# An antibody Fv against the strands and helix of a DUF6898 protein

The target was a DUF6898 domain-containing protein from Rhodospirillales, possibly a single domain of it. The site combined a largely hydrophobic strand surface, adjoining loops and a helical stretch.

Target sequence: MGHSGMKDSDVIIEFIQIGAYVKVSAMHTPTMTEAVIVGPPSAGELVLQNNALRKLRYLLAKSETAGEGARGLVV

Starting Fv: VH: QVQLQQSGPEDVKPGASVKISCKASGYSITSELHPWNWVKQSPGKGLEWLAHILFSGSALYNPSLKSRATLTVDKSSSTVYLELRSLTSEDSSVYYCARDNDDGDYIYIEYWGQGTTVTVSS VL: DIVMTQTPSSLPVSLGDQASISCRSSQSLVQGEDFTFLEWYLQKPGQSPKLLIYKVSNRASGVPDRFSGSGSGTDFTLKISRVEAEDLGIYYCFQESSDPFTFGAGTKLELK

The predicted pose of the binder on its target:
Amino acid sequence: MGHSGMKDSDVIIEFIQIGAYVKVSAMHTPTMTEAVIVGPPSAGELVLQNNALRKLRYLLAKSETAGEGARGLVV
Amino acid sequence: QVQLQQSGPEDVKPGASVKISCKASGYSITSELHPWNWVKQSPGKGLEWLAHILFSGSALYNPSLKSRATLTVDKSSSTVYLELRSLTSEDSSVYYCARDNDDGDYIYIEYWGQGTTVTVSS
Amino acid sequence: DIVMTQTPSSLPVSLGDQASISCRSSQSLVQGEDFTFLEWYLQKPGQSPKLLIYKVSNRASGVPDRFSGSGSGTDFTLKISRVEAEDLGIYYCFQESSDPFTFGAGTKLELK
Repeated sequence: MGHSGMKDSDVIIEFIQIGAYVKVSAMHTPTMTEAVIVGPPSAGELVLQNNALRKLRYLLAKSETAGEGARGLVV
Repeated sequence: QVQLQQSGPEDVKPGASVKISCKASGYSITSELHPWNWVKQSPGKGLEWLAHILFSGSALYNPSLKSRATLTVDKSSSTVYLELRSLTSEDSSVYYCARDNDDGDYIYIEYWGQGTTVTVSS
Repeated sequence: DIVMTQTPSSLPVSLGDQASISCRSSQSLVQGEDFTFLEWYLQKPGQSPKLLIYKVSNRASGVPDRFSGSGSGTDFTLKISRVEAEDLGIYYCFQESSDPFTFGAGTKLELK
């Protein structure tokens, strides 16, 4: 698990039951980046949360790298 | 890229039990969130979802099984088992294992084993 | 239990025909923020089921664009714009909105 520079205090996590599954949204508030995962509730809150956070860290790292490279581009 | 290989056909007597295996191979990814499902297909009939289990061992069963089934998982071999007990002729069917995939924010059954034929006859 | 009713049970076609298969659920499949857990599968003779459509209208990888899914609430439709020989078999709708998860009884797409 790499470090993304993400602080726990910058992240809002929501659990929403959708039928037989749970949607977990992890939002990094400073960048407004959102990771969403869906899984069965039997996976447990910790497993669901960790998967959402892992996806968010991936997206933030990808966005940060793309943002650095893309700042010099004219679209 | 997940491939599912099921154990071979079973011929058993009424009242017996069977235990069917389903092994993931190839580019198998053990996802904490992707259930392993079992689906029954009786001769000339449709599909019936029976149960699913997570790699953690947590399981959800169709009440139609009347507590006659147990799902287990062996993490070291990436294998899931369905045990059916107190078999009757109504249990003669093809049993599929099937595993979920996701597209990021939605989950669905995508990968299917080849099926295991169980024949219950006196 | 949610009952999934498919019509017709058998759909005779000629190759090149358009085909339409209906699936109706006994209660709404809409969950939360627009999630509708409705899939379509095709089972060809002697084969395992194969995913065609998930989330009502999303084609699975490798599924030709002649397949389209639509619907909402309790009424869902699978359409095939031009039936090909490889499309013959039994089509099932499937719901994962509420356990136990349930399939429709199937629609056999067959040549006239």

All structures were generated by computer, and the effects on binding were predicted from them rather than measured. Antibody residues carry H: for the heavy chain or L: for the light chain, and target residues have no prefix. Numbering runs sequentially along each chain.

## The target's Gly19–Ala20 loop and helix flank

Round 1 introduced L:p.Ser97Ile, which was predicted to diminish binding. In CDR-L3, L:Ser97 had formed a backbone-to-backbone hydrogen bond with the target's Ala20. The variant could not be placed reliably, but a bulky, branched side chain may have fitted poorly where the backbones met. The starting design remained the current lead.

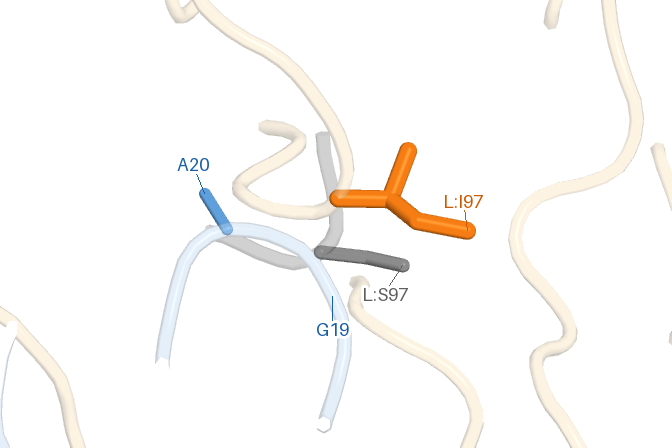
L:p.Ser97Ile beside Gly19 and Ala20, with the old side chain gray, the new one orange and target residues blue. Throughout, dashed lines are the polar contacts of just the one model drawn; the description keeps to bonds found in a majority of the models.

Round 2 combined H:p.Glu32Ile with L:p.Glu96Phe, and predicted affinity was far lower. H:Glu32 in CDR-H1 had rested on Val47 and formed a salt bridge with Arg54, while L:Glu96 in CDR-L3 had lain against Tyr21 and hydrogen-bonded to it. No dependable pose emerged. Neither hydrophobic replacement could supply those polar interactions, so either might have been responsible.

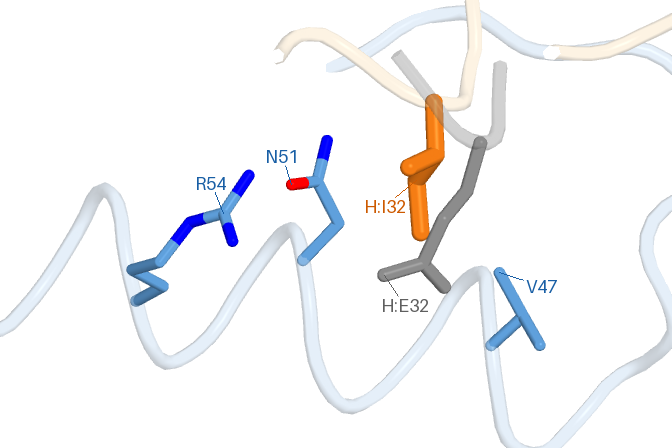
H:p.Glu32Ile near the target's Val47, Asn51 and Arg54.

In round 3, H:p.Glu32Ala with L:p.Gly32Ser was predicted to be harmful. Alanine removed the charge that had paired with Arg54, and serine replaced a flexible CDR-L1 glycine that only grazed Ile18. The pose was again uncertain. Both rounds were consistent with a useful role for H:Glu32, although neither tested it alone.

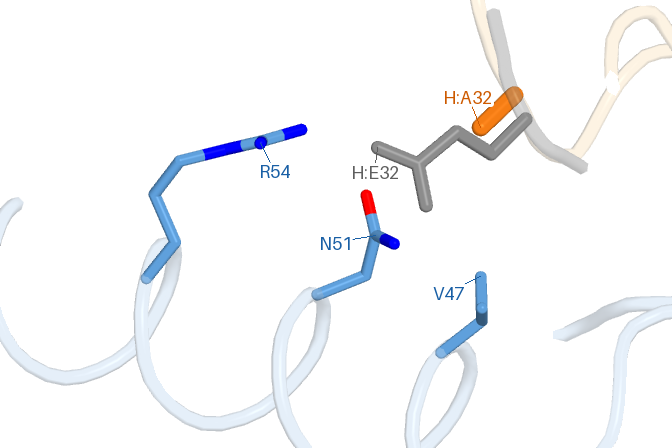
H:p.Glu32Ala with the target's Val47, Asn51 and Arg54.

Round 4 made L:p.Gln31Lys, which was predicted to boost binding. The CDR-L1 glutamine had contacted Ile18 and Gly19, hydrogen-bonding to the Gly19 backbone. Lysine kept the packing, plausibly through its long aliphatic stem, but gave up the hydrogen bond. Across the interface, H:Ser58 gained a hydrogen bond to the Ser42 backbone. The local contacts did not explain the improvement, which may have reflected a small shift of the whole Fv. This variant became the current lead.

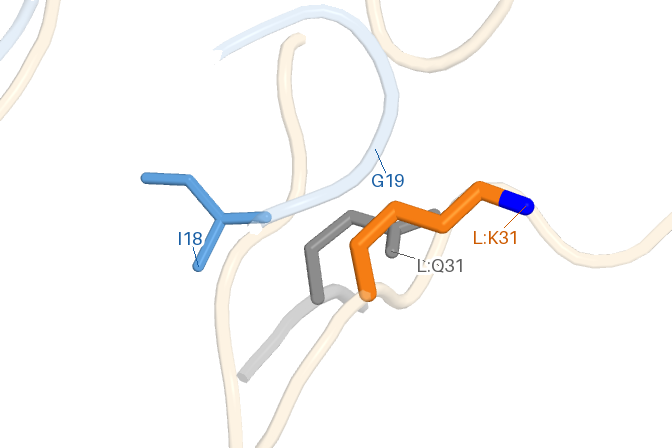
L:p.Gln31Lys against the target's Ile18 and Gly19.

## The heavy-chain loops and their light-chain neighbours

Round 5 paired H:p.Leu33Gln with L:p.Phe37Val and was predicted to diminish binding sharply. In the current lead, H:Leu33 met Asn51 on the helix, and the ring of L:Phe37 in CDR-L1 covered Ile18 and Tyr21. The variant had no trustworthy pose. Added polarity at the helix or lost aromatic surface over the strands could each have contributed.

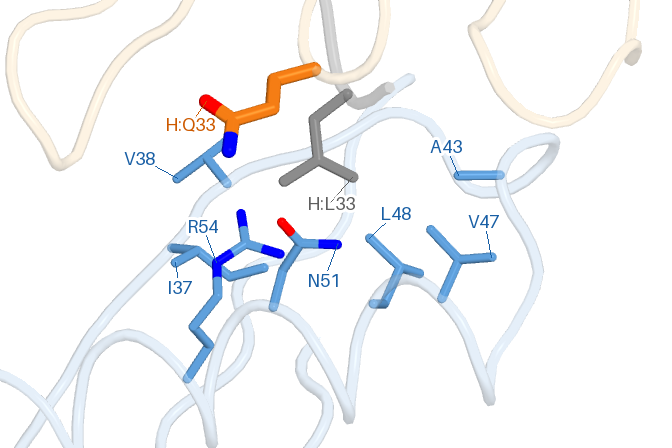
H:p.Leu33Gln laid onto the earlier pose, near the target's Ile37, Val47, Leu48 and Asn51.

With H:p.Asp100Ile in round 6, predicted affinity was lower. This CDR-H3 aspartate had only brushed Tyr21, and isoleucine found no consistent target contact, while H:Leu54 lost its contact with Ser42. The aspartate may have mattered indirectly, by helping to shape its loop.

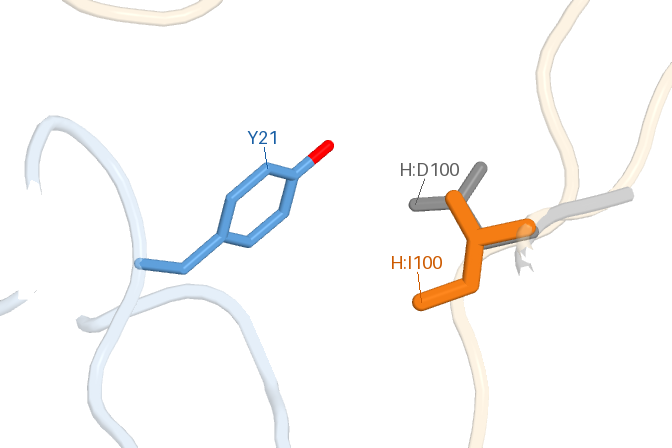
H:p.Asp100Ile near the target's Tyr21, with the old binder laid onto the new pose.

Round 7 brought H:p.Asp105Trp and L:p.Ser98Arg, a pair predicted to be very harmful. H:Asp105 had made only glancing contact with Val36 and Val38, as had L:Ser98 with Ala20. The new side chains could not be located with confidence. Both were much larger and both made the binder more positive, so crowding or charge may have been involved.

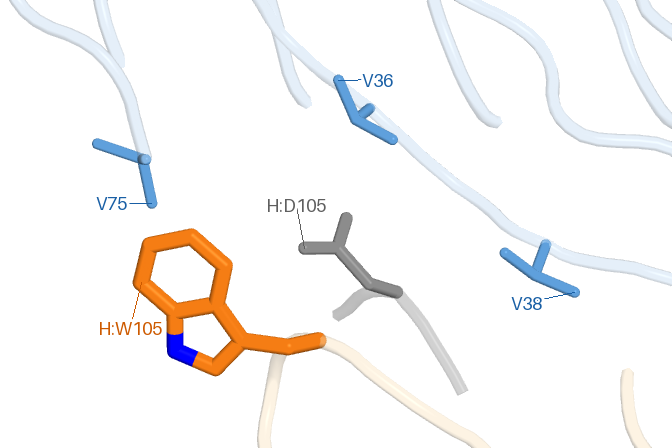
H:p.Asp105Trp laid onto the earlier pose, with the target's Val36, Val38 and Val75.

Round 8, H:p.Ile107Val, was predicted to be harmless, with binding about unchanged. Valine sat against Tyr21 as isoleucine had, suggesting that the smaller hydrophobic side chain was enough for this CDR-H3 contact. The current lead kept isoleucine.

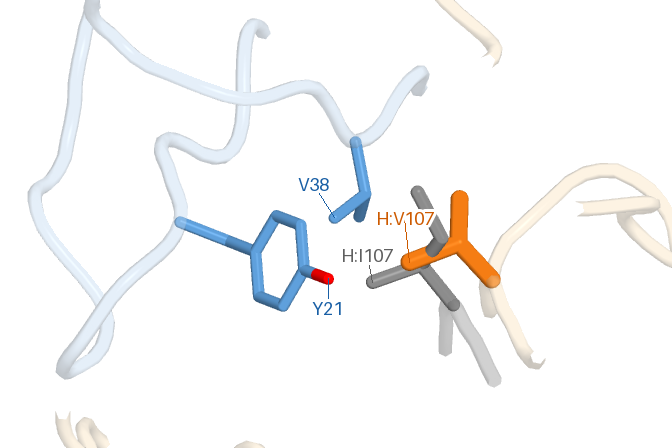
H:p.Ile107Val beside the target's Tyr21 and Val38.

In round 9, H:p.Ser58Tyr left predicted affinity much lower. The CDR-H2 serine had touched Ser42 and hydrogen-bonded to its backbone. Tyrosine preserved the touch but lost the bond, probably because the ring carried its hydroxyl too far out to serve the same partner.

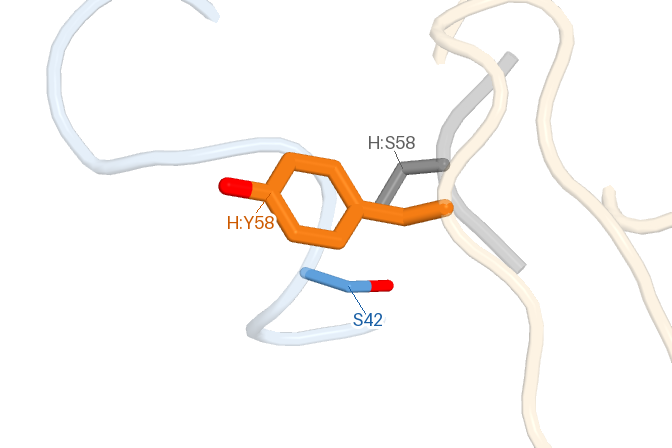
H:p.Ser58Tyr next to the target's Ser42.

## The target surface around Val38, Pro40 and Asn51

Round 10 combined H:p.Leu54Val with L:p.Phe35Tyr, and predicted affinity was higher. In CDR-H2, leucine had spanned Pro40, Ser42 and Ala43, whereas valine met only Pro40. H:Pro35 also came into contact with that proline. In CDR-L1, tyrosine retained the phenylalanine's contacts with Ile18 and Lys23 and reached Val38 as well. A shorter side chain on one side and a longer one on the other may have seated the Fv better, but their effects could not be separated. Both mutations entered the current lead.

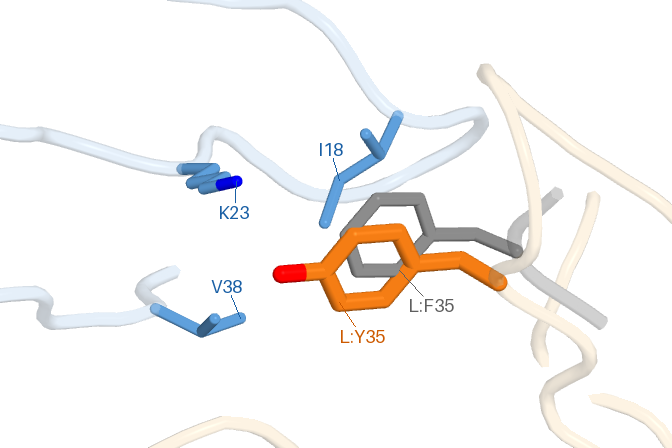
L:p.Phe35Tyr among the target's Ile18, Lys23 and Val38.

Round 11 tried H:p.Leu33Thr with L:p.Phe37Tyr, which was predicted to diminish binding greatly. Where leucine had contacted Asn51, threonine hydrogen-bonded to it and also met Ala43, Val47 and Leu48. L:Tyr37 stayed on Ile18 and Tyr21. Elsewhere, H:Val54 reached Ala43 and L:Glu33 gained a salt bridge with Lys23, but H:Glu32 left Val47 and L:Tyr35 left Lys23. These contacts did not account for so large a drop. One possibility was the cost of stripping water from new hydroxyls in hydrophobic surroundings.

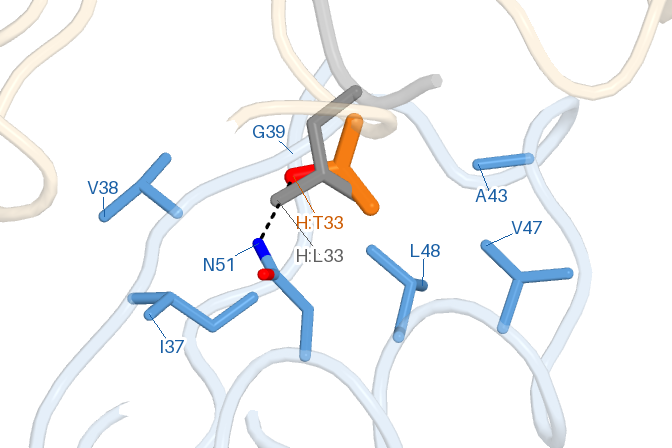
H:p.Leu33Thr with target residues including Ala43, Val47, Leu48 and Asn51.

H:p.Pro35Asp, in round 12, was predicted to be strongly harmful. The CDR-H1 proline had lain against Pro40, and the aspartate variant gave no reliable pose. A carboxylate was probably ill suited to that nonpolar ring, which offered nothing to compensate for burying a charge.

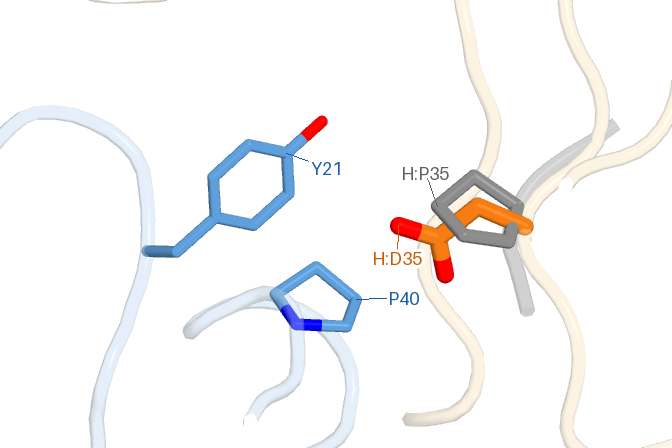
H:p.Pro35Asp laid onto the earlier pose, beside the target's Tyr21 and Pro40.

Round 13 joined H:p.Pro35Leu to H:p.Gly104Leu and was predicted to boost binding. H:Leu35 kept the Pro40 contact and extended to Tyr21. In CDR-H3, glycine had merely skimmed Val36, Ile37, Val38 and Lys55, whereas H:Leu104 settled against Ile37 and Asn51 and formed a backbone-to-backbone hydrogen bond with Val38. H:Leu33 also gained Val47 and Leu48, and H:Ile107 gained Gly39. Together, the leucines appeared to fill loosely packed hydrophobic space, and both were carried into the current lead.

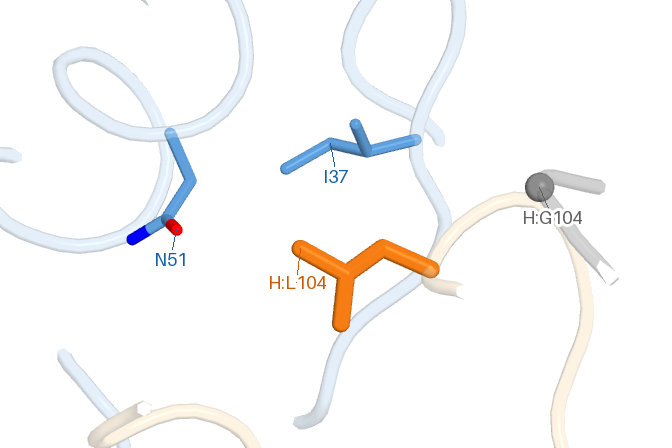
H:p.Gly104Leu near the target's Ile37 and Asn51, with the old binder laid onto the new pose.

## The light chain over the target's Ile18–Lys23 segment

Round 14 made L:p.Ser97Pro, and predicted affinity was lower. Proline kept the backbone hydrogen bond with Ala20 and added packing against Gly19, Ala20 and Tyr21, while H:Val54 picked up Ser42. However, L:Lys31 lost Gly19 and L:Phe37 lost Val38. Taken with the earlier isoleucine, this suggested that extra nonpolar bulk here disturbed the fit around the target loop.

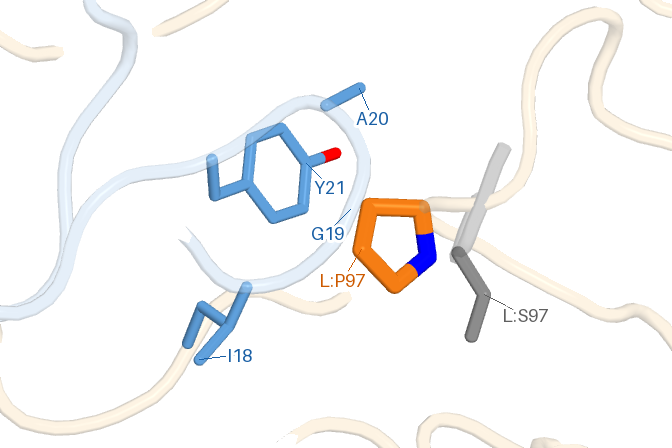
L:p.Ser97Pro beside the target's Ile18, Gly19, Ala20 and Tyr21.

In round 15, H:p.Asp105Tyr with L:p.Tyr35Asp was predicted to diminish binding. H:Tyr105 remained at the fringe of the interface, like the aspartate before it. L:Asp35 kept Ile18 and formed a salt bridge with Lys23, but lost the ring's packing against Lys23 and Val38. The charge pair may have been a poor exchange for aromatic coverage, though the heavy-chain mutation could also have contributed.

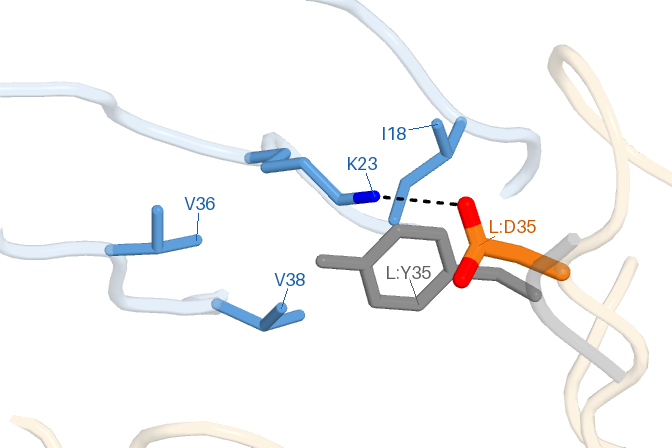
L:p.Tyr35Asp with the target's Ile18, Lys23, Val36 and Val38.

Round 16 tested L:p.Phe37Ser alone, and it was predicted to be harmful. Phenylalanine had bridged Ile18, Tyr21 and Val38, while serine scarcely reached Tyr21. L:Tyr35 also lost Lys23. L:Glu33 gained contacts with Ile16 and Ile18 and a salt bridge with Lys23, but these apparently could not make up for uncovering the hydrophobic patch.

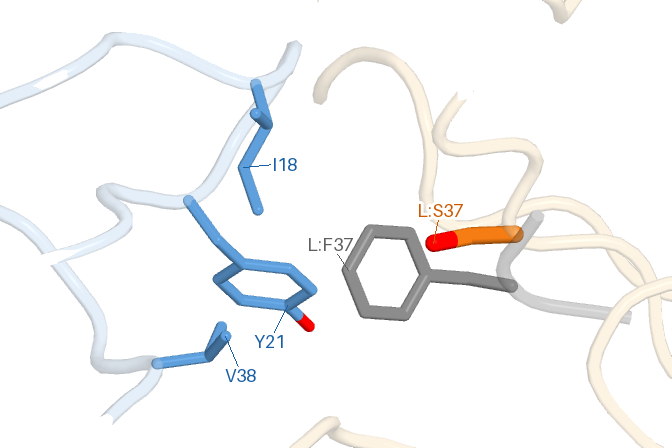
L:p.Phe37Ser facing the target's Ile18, Tyr21 and Val38.

## CDR-H3 along the target's Val38 strand

After H:p.Tyr106Met in round 17, predicted affinity was essentially unchanged. Both side chains only grazed Val38, consistent with a peripheral position. L:Glu33 gained contacts with Ile16, Ile18 and Lys23 without evident benefit, and the current lead kept tyrosine.

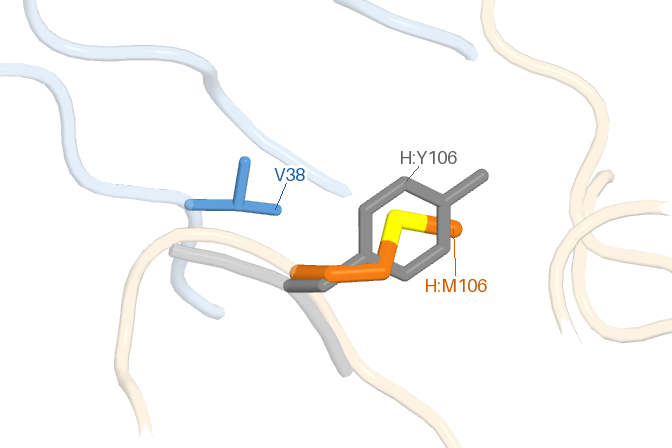
H:p.Tyr106Met near the target's Val38.

Round 18 combined H:p.Leu35His with the reversion H:p.Leu104Gly and was predicted to diminish binding. Histidine still met Tyr21 and Pro40. Glycine retained the backbone hydrogen bond with Val38 but lost Ile37 and Asn51, and H:Leu33 slipped off Val47. The backbone bond therefore did not require leucine. Lost packing was a plausible cause of the decline, although the more polar histidine may have shared responsibility.

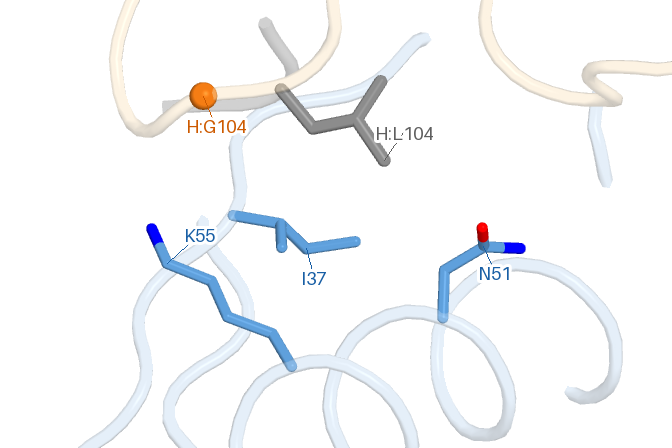
H:p.Leu104Gly with the target's Ile37, Asn51 and Lys55.

## The whole interface

The best design was the one from round 13, carrying H:p.Pro35Leu, H:p.Leu54Val, H:p.Gly104Leu, L:p.Gln31Lys and L:p.Phe35Tyr. Its predicted affinity was far higher than that of the starting Fv, and its interface was modelled with confidence.

Final Fv: VH: QVQLQQSGPEDVKPGASVKISCKASGYSITSELHLWNWVKQSPGKGLEWLAHIVFSGSALYNPSLKSRATLTVDKSSSTVYLELRSLTSEDSSVYYCARDNDDLDYIYIEYWGQGTTVTVSS VL: DIVMTQTPSSLPVSLGDQASISCRSSQSLVKGEDYTFLEWYLQKPGQSPKLLIYKVSNRASGVPDRFSGSGSGTDFTLKISRVEAEDLGIYYCFQESSDPFTFGAGTKLELK

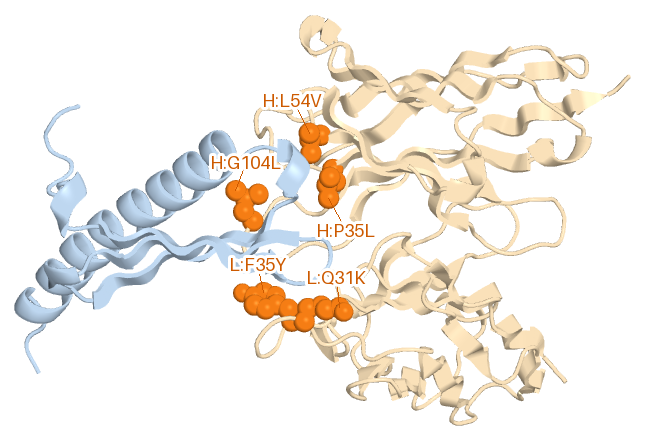
The final complex, with the target pale blue, the binder pale orange and side chains that differ from the start as orange spheres.

The predictions favored hydrophobic coverage of the target's Ile18, Tyr21, Val38 and Pro40, extending toward Ile37 and the helix. On the light chain, that meant the aromatic rings of L:Tyr35 and L:Phe37, with L:Lys31 along Ile18 and Gly19 and the untested L:Phe101 against Ala20 and Tyr21. On the heavy chain, it meant aliphatic side chains: H:Leu35 and H:Val54 at Pro40, H:Leu33 on the helix, H:Leu104 between Ile37 and Asn51, and H:Ile107, or valine in its place, at Tyr21. Several of these preferences rested on paired mutations and were correspondingly less certain.

The predictions also favored keeping the small H:Ser58 and L:Ser97 close to the target backbone, and retaining H:Asp100 despite its marginal contact. More tentatively, they supported H:Glu32 by the helix and L:Glu96 as a hydrogen-bond partner for Tyr21. They argued against enlarging those serines, placing an acidic group against Pro40, or removing the light-chain rings. Added contacts, even salt bridges, did not reliably raise predicted affinity when existing packing was lost along the way.